Substitutions in a minibinder against ribosome-binding factor A

The starting design was a helical minibinder of 75 residues, set against ribosome-binding factor A from Bacillota. Every structure and binding outcome here is a computer prediction, with nothing measured.

Target: MSGTRAKKRAETIKEEVSDIISSKLKDPRVGFTTVTAVEASKDIHYVTVYVSILGDENQQKETMETLKNAAGFIRTELGTRIRIRHVPELRFVQDRAMEQHAQINALIKQINEENSHGDEKH

Starting design: MSRSEKTDLINYAIIEAYRKGDMDYFLDALEAISKIEPRDVLRISEYVGGFVAKMSPKQLARYRRIVRRAERALQ

Predicted structure:
């Protein structure tokens, strides 16, 4: 029934988890990581966080291990940032293919063009 | 689309371009990030030294301009 509320909650979780990873994990083994999607289980006890990681295979493996080991810390931080009855357990999964390649390419071109957001002098 | 969402999508494109060795697409995406989240340009630059070493002189000049733009935006 609450599909819109569930989607908004998942988006909020995605934004907060992304910030926690980039700003609160001070482990040098964590490479540059972007959160590509967040999916909640039916009962909202688990949230799967899909990540993409810059680097070679060893850097990717080390980043994934660090994220998995830090899941409790990340969950605790998430709990301080959102008001939710049960803070979900986090599961990290690497690499979900994005289906939006054309949209991403258009976005890149739009931002790179001088007039992407209006008429500004050059 | 929110700035955070745009940033996530373009960073995904940067990672894919790096994996594929597509220098020009990497630079296109990195330039876009420099305009919306310049801090990420600097973070990415810490990981791509070997990739940068393979750039042509024109690609390298473009890369350096992108990094300098990000540095100026953060002052």
């Amino acid at each position: 029934m609450s599909g819109t509320r569930a989607k908004k909650r998942a988006e909020t979780i995605k934004e907060e988890v992304s910030d926690i990873i980039s700003s609160k994990l001070k482990d040098p083994r964590v490479g540059f990581t972007t959160v590509t999607a967040v999916e909640a289980s039916k009962d909202i006890h688990y949230v799967t966080v899909y990540v993409s990681i810059l680097g070679d295979e060893n850097q990717q493996k080390e980043t994934m291990e660090t994220l998995k080991n830090a899941a409790g810390f990340i969950r605790t931080e998430l709990g301080t940032r959102i008001r939710i009855r049960h803070v979900p357990e986090l599961r990290f999964v690497q690499d979900r293919a994005m289906e939006q390649h054309a949209q991403i390419n258009a976005l890149i071109k739009q931002i790179n063009e001088e007039n992407s957001h209006g008429d500004e002098k050059h | 689309m929110s700035r955070s969402e745009k940033t996530d999508l373009i960073n995904y494109a940067i990672i894919e371009a790096y994996r594929k060795g597509d220098m020009d697409y990497f630079l296109d995406a990195l330039e876009a990030i420099s305009k919306i989240e310049p801090r990420d340009v600097l973070r990415i630059s810490e990981y791509v030294g070997g990739f940068v070493a393979k750039m042509s002189p024109k690609q390298l000049a473009r890369y350096r301009r992108i990094v300098r733009r990000a540095e100026r935006a953060l002052q």

The binder's first helix bridged two target surfaces. Its Lys6, Leu9 and Ile10 lay against the target helix bearing Ile104, Leu107 and Ile108, while its Asn11, Ile15 and Tyr18 covered the strands and loops around target Phe32, Thr34 and Leu54. The second helix followed that target helix to Ile111 and Asn112, and the third rested on target Phe32 and Leu54. A script chose the substitutions, and each mutant was built on the best design so far, the incumbent, and compared with it.

The sequence containing I10L+R19W+Y25F+E31P was predicted to bind far more loosely, with no reliable placement on the target. Binder Arg19 had hydrogen bonded to target Gln60 and the Ile53 backbone and paired with Asp95, which tryptophan could hardly reproduce. Proline at 31 may also have distorted the second helix.

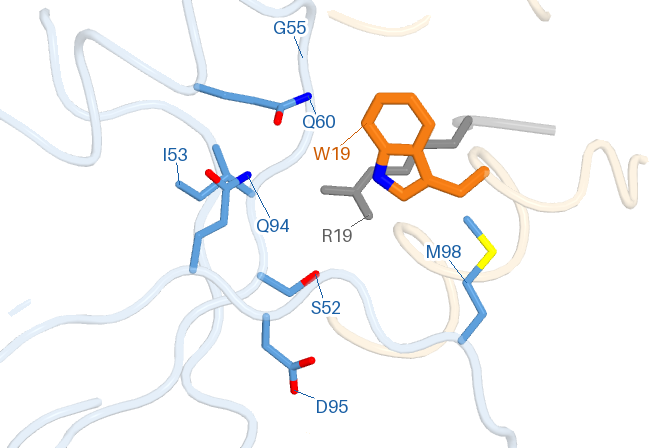
R19W near target Ile53, Gln60 and Asp95, with the old side chain gray, the new one orange and target residues blue. Throughout, dashed lines are the polar contacts of just the one model drawn; some don't hold up in repeat predictions, and the text doesn't count them.

With M1F+N11Q+Y12N+Y18D, predicted binding suffered badly, and the model could not settle on a complex. Binder Tyr12 had lain against target Met98 and His101, and Tyr18 against Leu54 and Gly55. Replacing both rings with small polar groups probably removed too much packing surface.

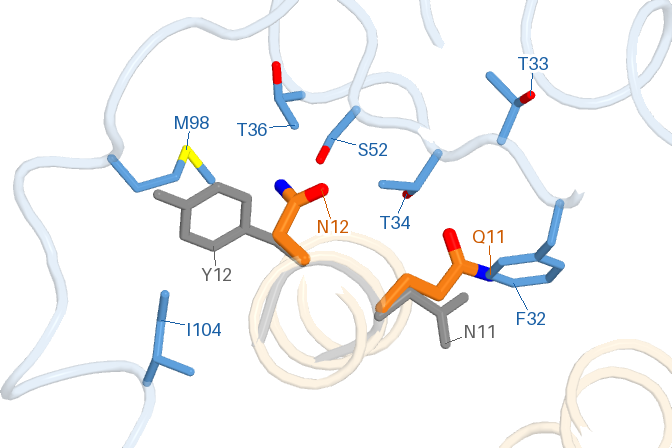
Y12N and N11Q, overlaid on the earlier pose, near target Phe32, Thr34 and Met98.

A13R+Y18N+A29E+K35I was computed to be highly unfavorable, again leaving the binder's position uncertain. Binder Ala13 and Ala29 had both grazed target Ile108, so long charged side chains there may have crowded a hydrophobic surface. The ring at 18 was removed here too.

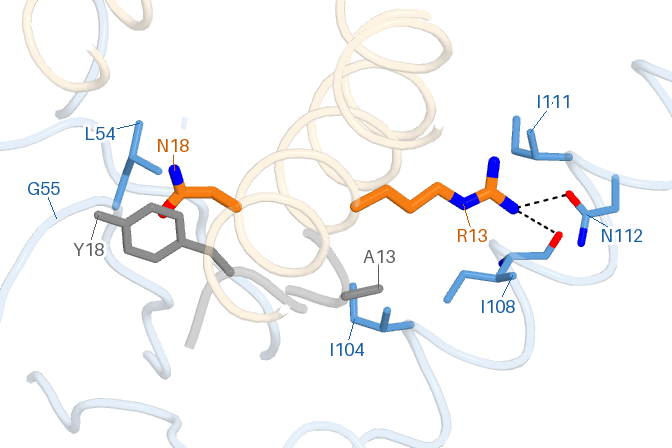
Y18N and A13R with target Leu54, Gly55, Ile104 and Ile108.

The L9Q+Y18S+Y25W+D28E variant performed far worse than the incumbent in the model and yielded no dependable complex. Glutamine put a polar group where binder Leu9 had touched target Met98 and Ile104. Like the other Tyr18 replacements, serine came with several companions, so the tyrosine's importance remained an inference.

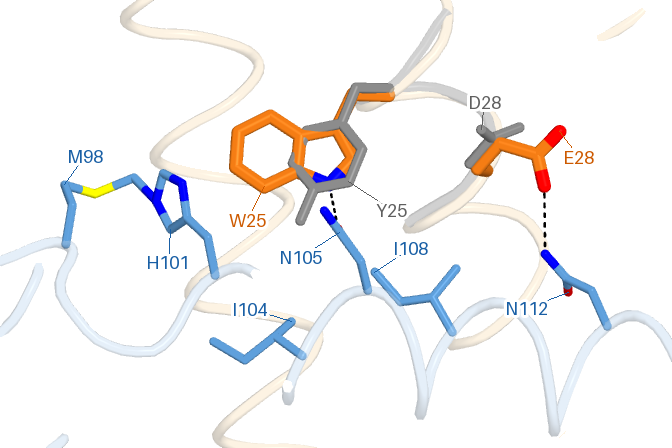
Y25W and D28E beside target Asn105, Ile108 and Asn112.

The sequence containing Y25M+E31R+D40N was predicted to bind about as tightly as the incumbent and was not kept. Binder Arg31 gained a salt bridge to target Asp119, and Asn40 stayed against Phe32. Met25 gave up the tyrosine's hydrogen bond to target Asn105 and most of its packing, so gains and losses may have cancelled.

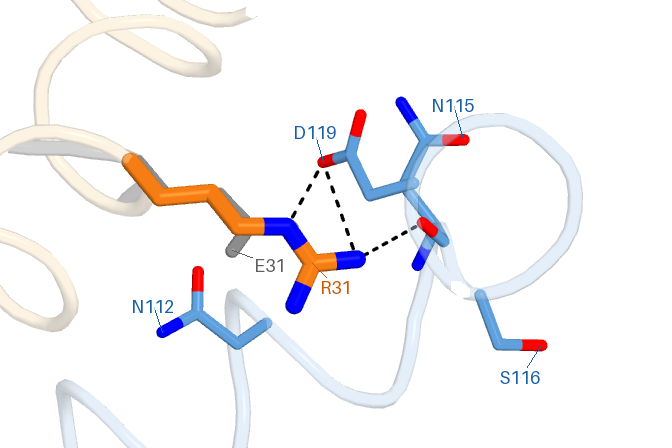
E31R near target Asn112 and Asp119.

As for I10V+N11F+I15L+A29I, modelled binding fell sharply, and no convincing arrangement emerged. Binder Asn11 had sat against target Phe32 and Thr34, and Ile15 against Ser52, Ile53 and Leu54. A bulky ring beside a differently branched side chain may have spoiled that fit.

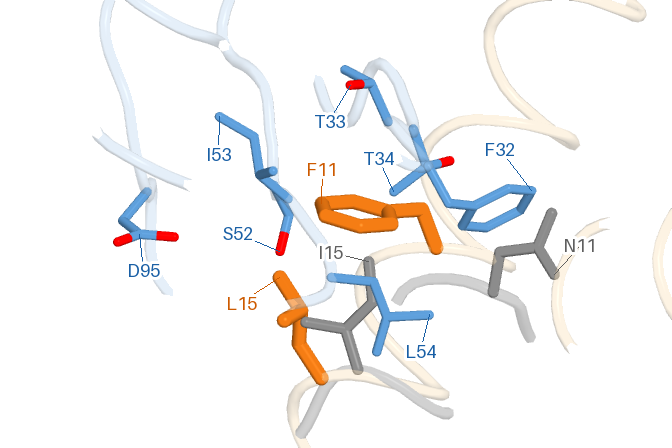
I15L and N11F, superimposed on the earlier pose, with target Phe32, Thr34 and Leu54.

K6T+R19L+A29G+E31M was predicted to be unfavorable. Binder Thr6 and Met31 still touched target Leu107 and Asn112, respectively, but Leu19 lost all the arginine's polar contacts, including the salt bridge to target Asp95. That loss was a plausible cause, as was helix-destabilizing glycine at 29.

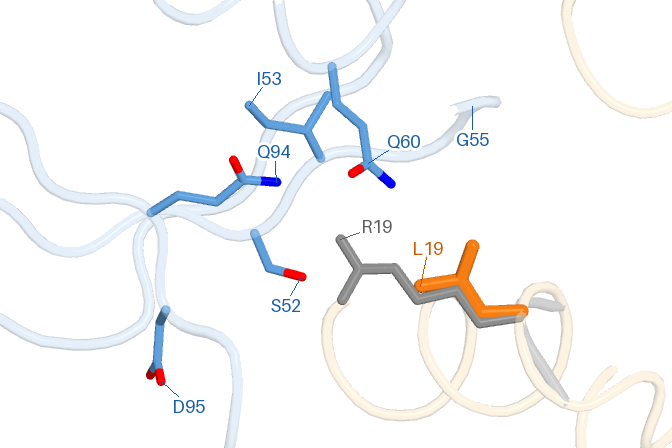
R19L near target Ile53, Gln60 and Asp95.

The D8M+I14V+M55F variant performed better than the incumbent in the prediction and replaced it. Binder Asp8 had formed a salt bridge with target Lys14, whereas Met8 packed against Lys14 and Val35. Binder positions 14 and 55 made no lasting target contact, which suggested that nonpolar packing at 8 was worth more than the charge pair, although those two substitutions could have helped indirectly.

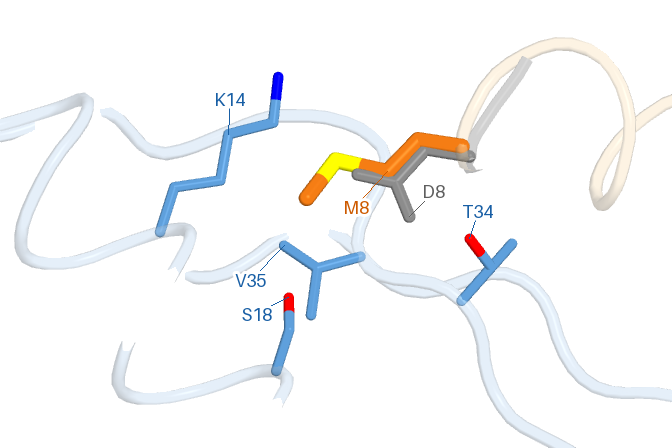
D8M beside target Lys14 and Val35.

The sequence containing Y12K+A13F+A32T was expected to bind more loosely. Binder Lys12 formed salt bridges with target Asp95 and Glu99, and Phe13 reached Ile104, but the tyrosine's contacts with Met98 disappeared. Backbone hydrogen bonds from binder positions 28 and 32 to target Asn112 also went, perhaps because threonine held the helices apart. The new charge pairs apparently did not compensate.

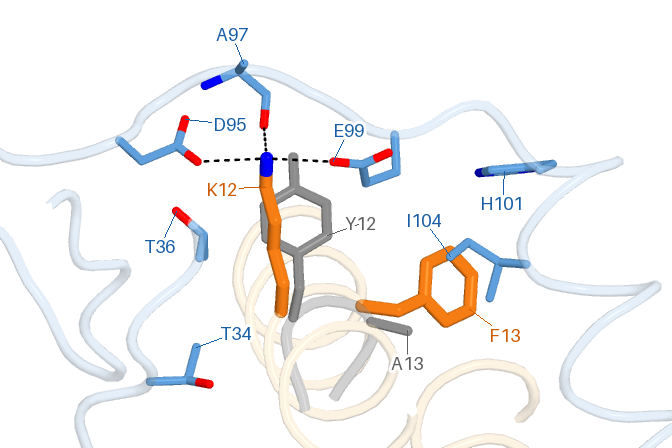
Y12K and A13F with target Asp95, Glu99 and Ile104.

On R19M+A29L+K35R, predicted binding dropped steeply, with no trustworthy complex to inspect. Methionine could not replace binder Arg19's hydrogen bonds, and leucine added bulk at 29, near target Ile108. Arginine preserved the charge of binder Lys35, though not necessarily its fit against target Ile111 and Asn112.

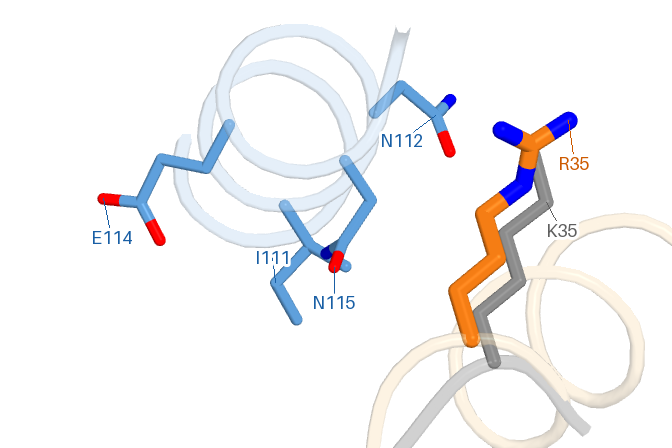
K35R near target Ile111, Asn112 and Glu114.

L9R+I15V+R43M+I44V was strongly unfavorable in the model, which could not place the binder with confidence. Arginine brought charge to where binder Leu9 had met target Ile104. The valines shortened binder Ile15 and Ile44, both of which had touched target Leu54, so each hydrophobic patch may have been weakened.

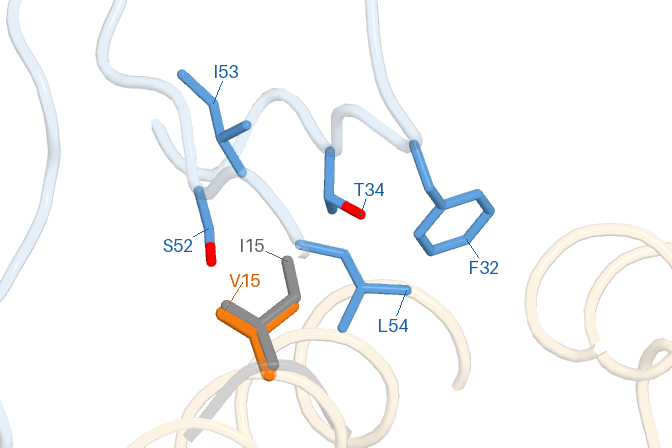
I15V facing target Ser52, Ile53 and Leu54.

The M1P+E31R+D40N+E46K variant was predicted to outperform the incumbent and was carried forward. Binder Arg31 again paired with target Asp119, and Asn40 kept its contact with Phe32, while Pro1 and Lys46 had no persistent target partner. Binder Asn11 gained a hydrogen bond to target Thr34, and Glu5 no longer sat close to target Glu11. Removing three acidic side chains may have suited the target's acidic tail, but E31R+D40N had also appeared in a neutral mutant, so credit could not be assigned.

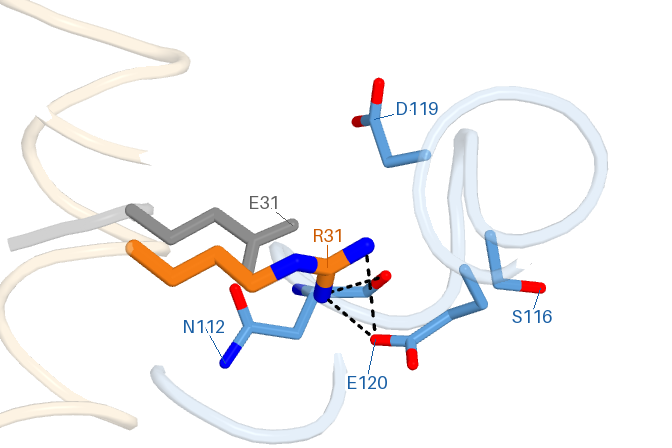
E31R with target Asn112, Asp119 and Glu120.

The sequence containing I10M+I15M+R65I was predicted to bind much more loosely. Both methionines touched more of the target, binder Met10 adding Ile111 and Met15 adding Thr33 and Thr34. However, binder Arg19 lost its hydrogen bonds and salt bridge, and Ile65 lost the arginine's contact with target His122. The longer side chains may have nudged the first helix out of position.

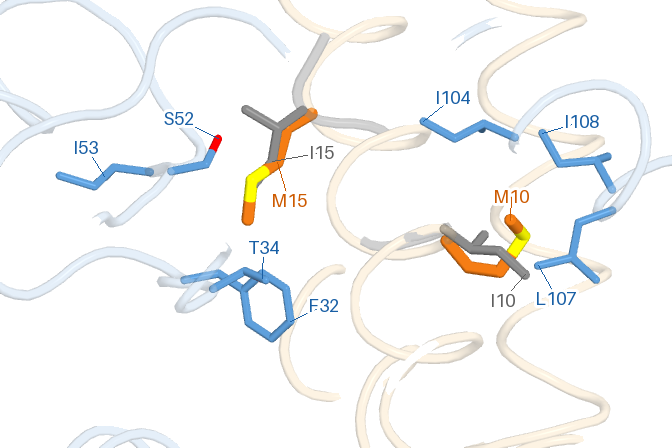
I15M and I10M among target Phe32, Thr34, Ile53, Leu107 and Ile108.

With N11L+R19N+R31K, computed binding suffered heavily. Binder Leu11 lost the packing and hydrogen bond to target Thr34. Asn19 bonded to the backbone of target Ile53 and Gly55 but no longer paired with Asp95, and Lys31 missed Asp119. Losing several polar anchors together probably explained the drop.

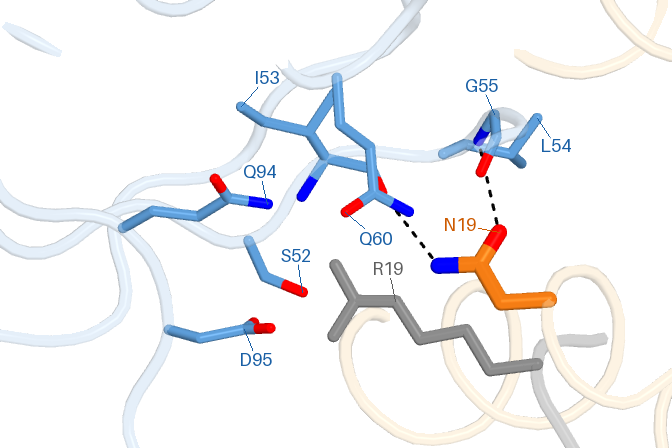
R19N near target Ile53, Gly55 and Asp95.

Y25H+D28E+I44S was modelled as unfavorable. Binder His25 kept the hydrogen bond to target Asn105 without the tyrosine's packing, while Glu28 retained its backbone bond to Asn112 and touched Ile108. Ser44 lost target Leu54, and that hydrophobic gap seemed the likelier problem, since position 25 had earlier shed packing in a neutral mutant.

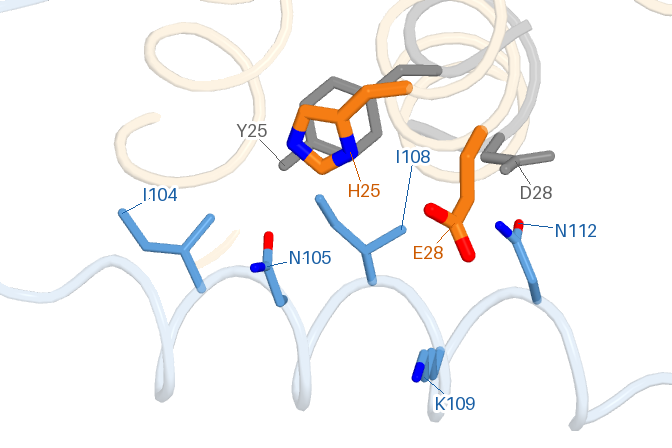
Y25H and D28E beside target Asn105, Ile108 and Asn112.

The T7I+R19K+Y25M+F51L variant did better than the incumbent in the prediction and took its place. Binder Lys19 kept the salt bridge to target Asp95 but dropped the hydrogen bonds to Ile53 and Gln60. Met25 only brushed target Asn105 and Ile108, and Ile7 and Leu51 made no sustained target contact. The contacts did not explain the gain, but they suggested that positive charge was what mattered at 19.

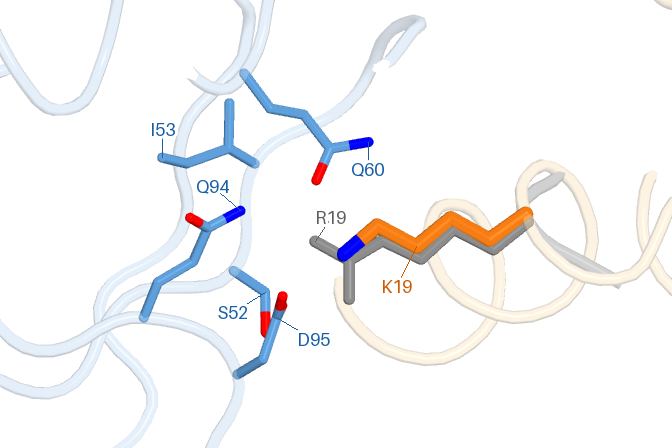
R19K with target Ile53, Gln60 and Asp95.

The sequence containing M8E+D28E+R31K+R43E was expected to bind far more loosely. Binder Glu8 restored a salt bridge to target Lys14 and bonded to Ser18, but surrendered methionine's packing on Thr34, Thr36 and Met98. Binder Glu43 largely left target Phe32, and Asn11 lost its hydrogen bond to Thr34. The lost packing seemed to outweigh the added polar contacts, which included binder Lys31 pairing with target Glu120.

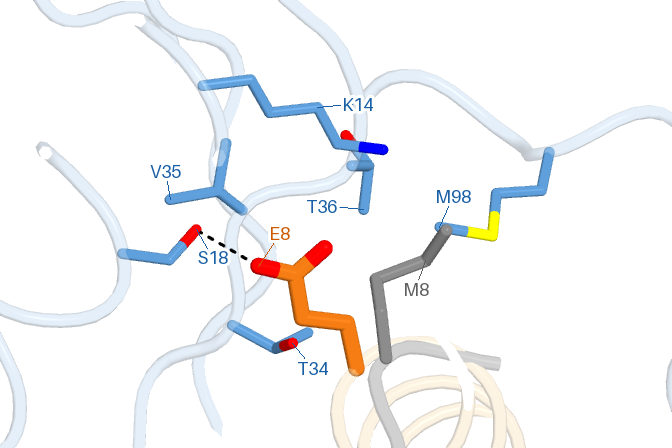
M8E near target Lys14, Ser18, Thr34 and Met98.

As for K6R+I15P+R43K, predicted binding deteriorated greatly, and the binder found no well-defined position. Two substitutions preserved charge, so suspicion fell on proline. It removed binder Ile15's side chain from target Phe32, Ser52, Ile53 and Leu54 and probably kinked the first helix.

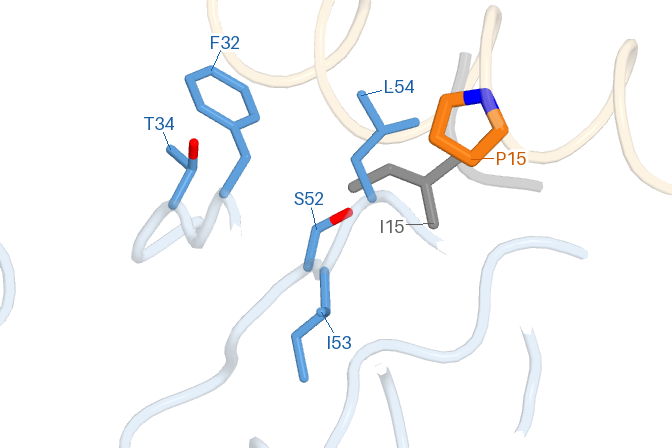
I15P opposite target Phe32, Ser52, Ile53 and Leu54.

K6Y+M8W+L9D+I15L was computed to be very unfavorable and gave no credible complex. Aspartate placed a charge where binder Leu9 had nestled among target Met98, Ile104 and Leu107. Two large rings and a reshaped side chain at 15 could have disturbed the same helix further.

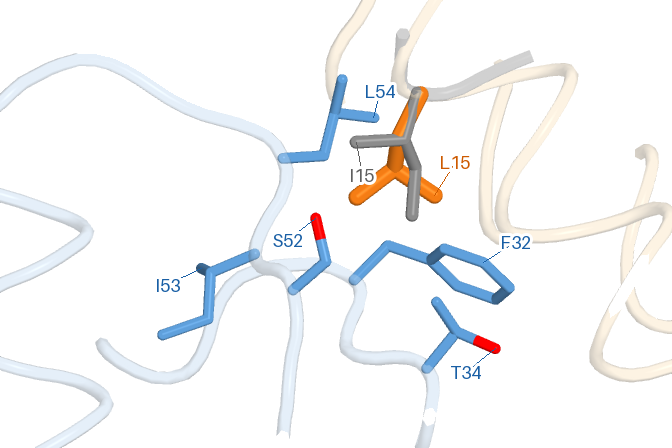
I15L near target Phe32, Ile53 and Leu54.

The best design overall combined D8M+I14V+M55F, M1P+E31R+D40N+E46K and T7I+R19K+Y25M+F51L. It was predicted to bind far better than the starting design, with a confidently modelled interface.

Final design: PSRSEKIMLINYAVIEAYKKGDMDMFLDALRAISKIEPRNVLRISKYVGGLVAKFSPKQLARYRRIVRRAERALQ

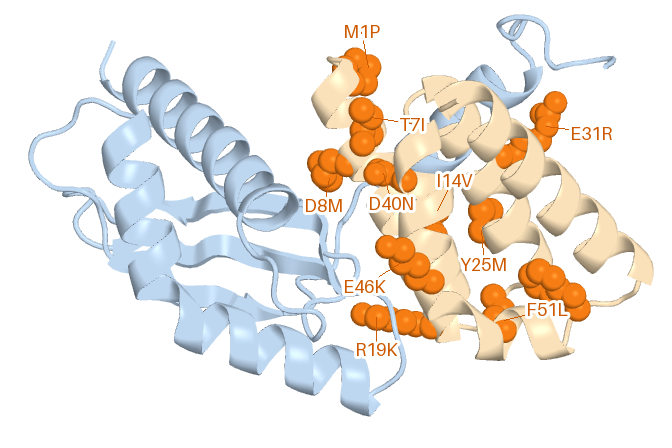
The final complex, with the target pale blue, the binder pale orange and side chains differing from the start as orange spheres.

The predictions favored closely fitted hydrophobic side chains on two target patches, though no substitution was tested alone. On the target helix, that meant binder Leu9 and Ile10 against Ile104 and Leu107, and small Ala32 with Ile36 near Ile111. Around target Phe32 and Leu54, it meant binder Ile15 and Ile44, flanked by Tyr18, Tyr47 and Val48. Binder Met8 and Tyr12 joined the patches by packing on target Met98.

The favored polar residues were binder Asn11 for hydrogen bonding to target Thr34, arginine or lysine at 19 for Asp95, and Arg31 and Lys35 near Asn112. Arg31's salt bridge to target Asp119 was absent from the final model, where binder Arg69 paired with that residue, and position 25 could do without its ring. The predictions argued against polar or charged residues at binder positions 9 and 18, any tested replacement of Ile15, smaller side chains at 44, added bulk at 13 or 29, proline within the contact helices, and trading nonpolar packing for extra salt bridges.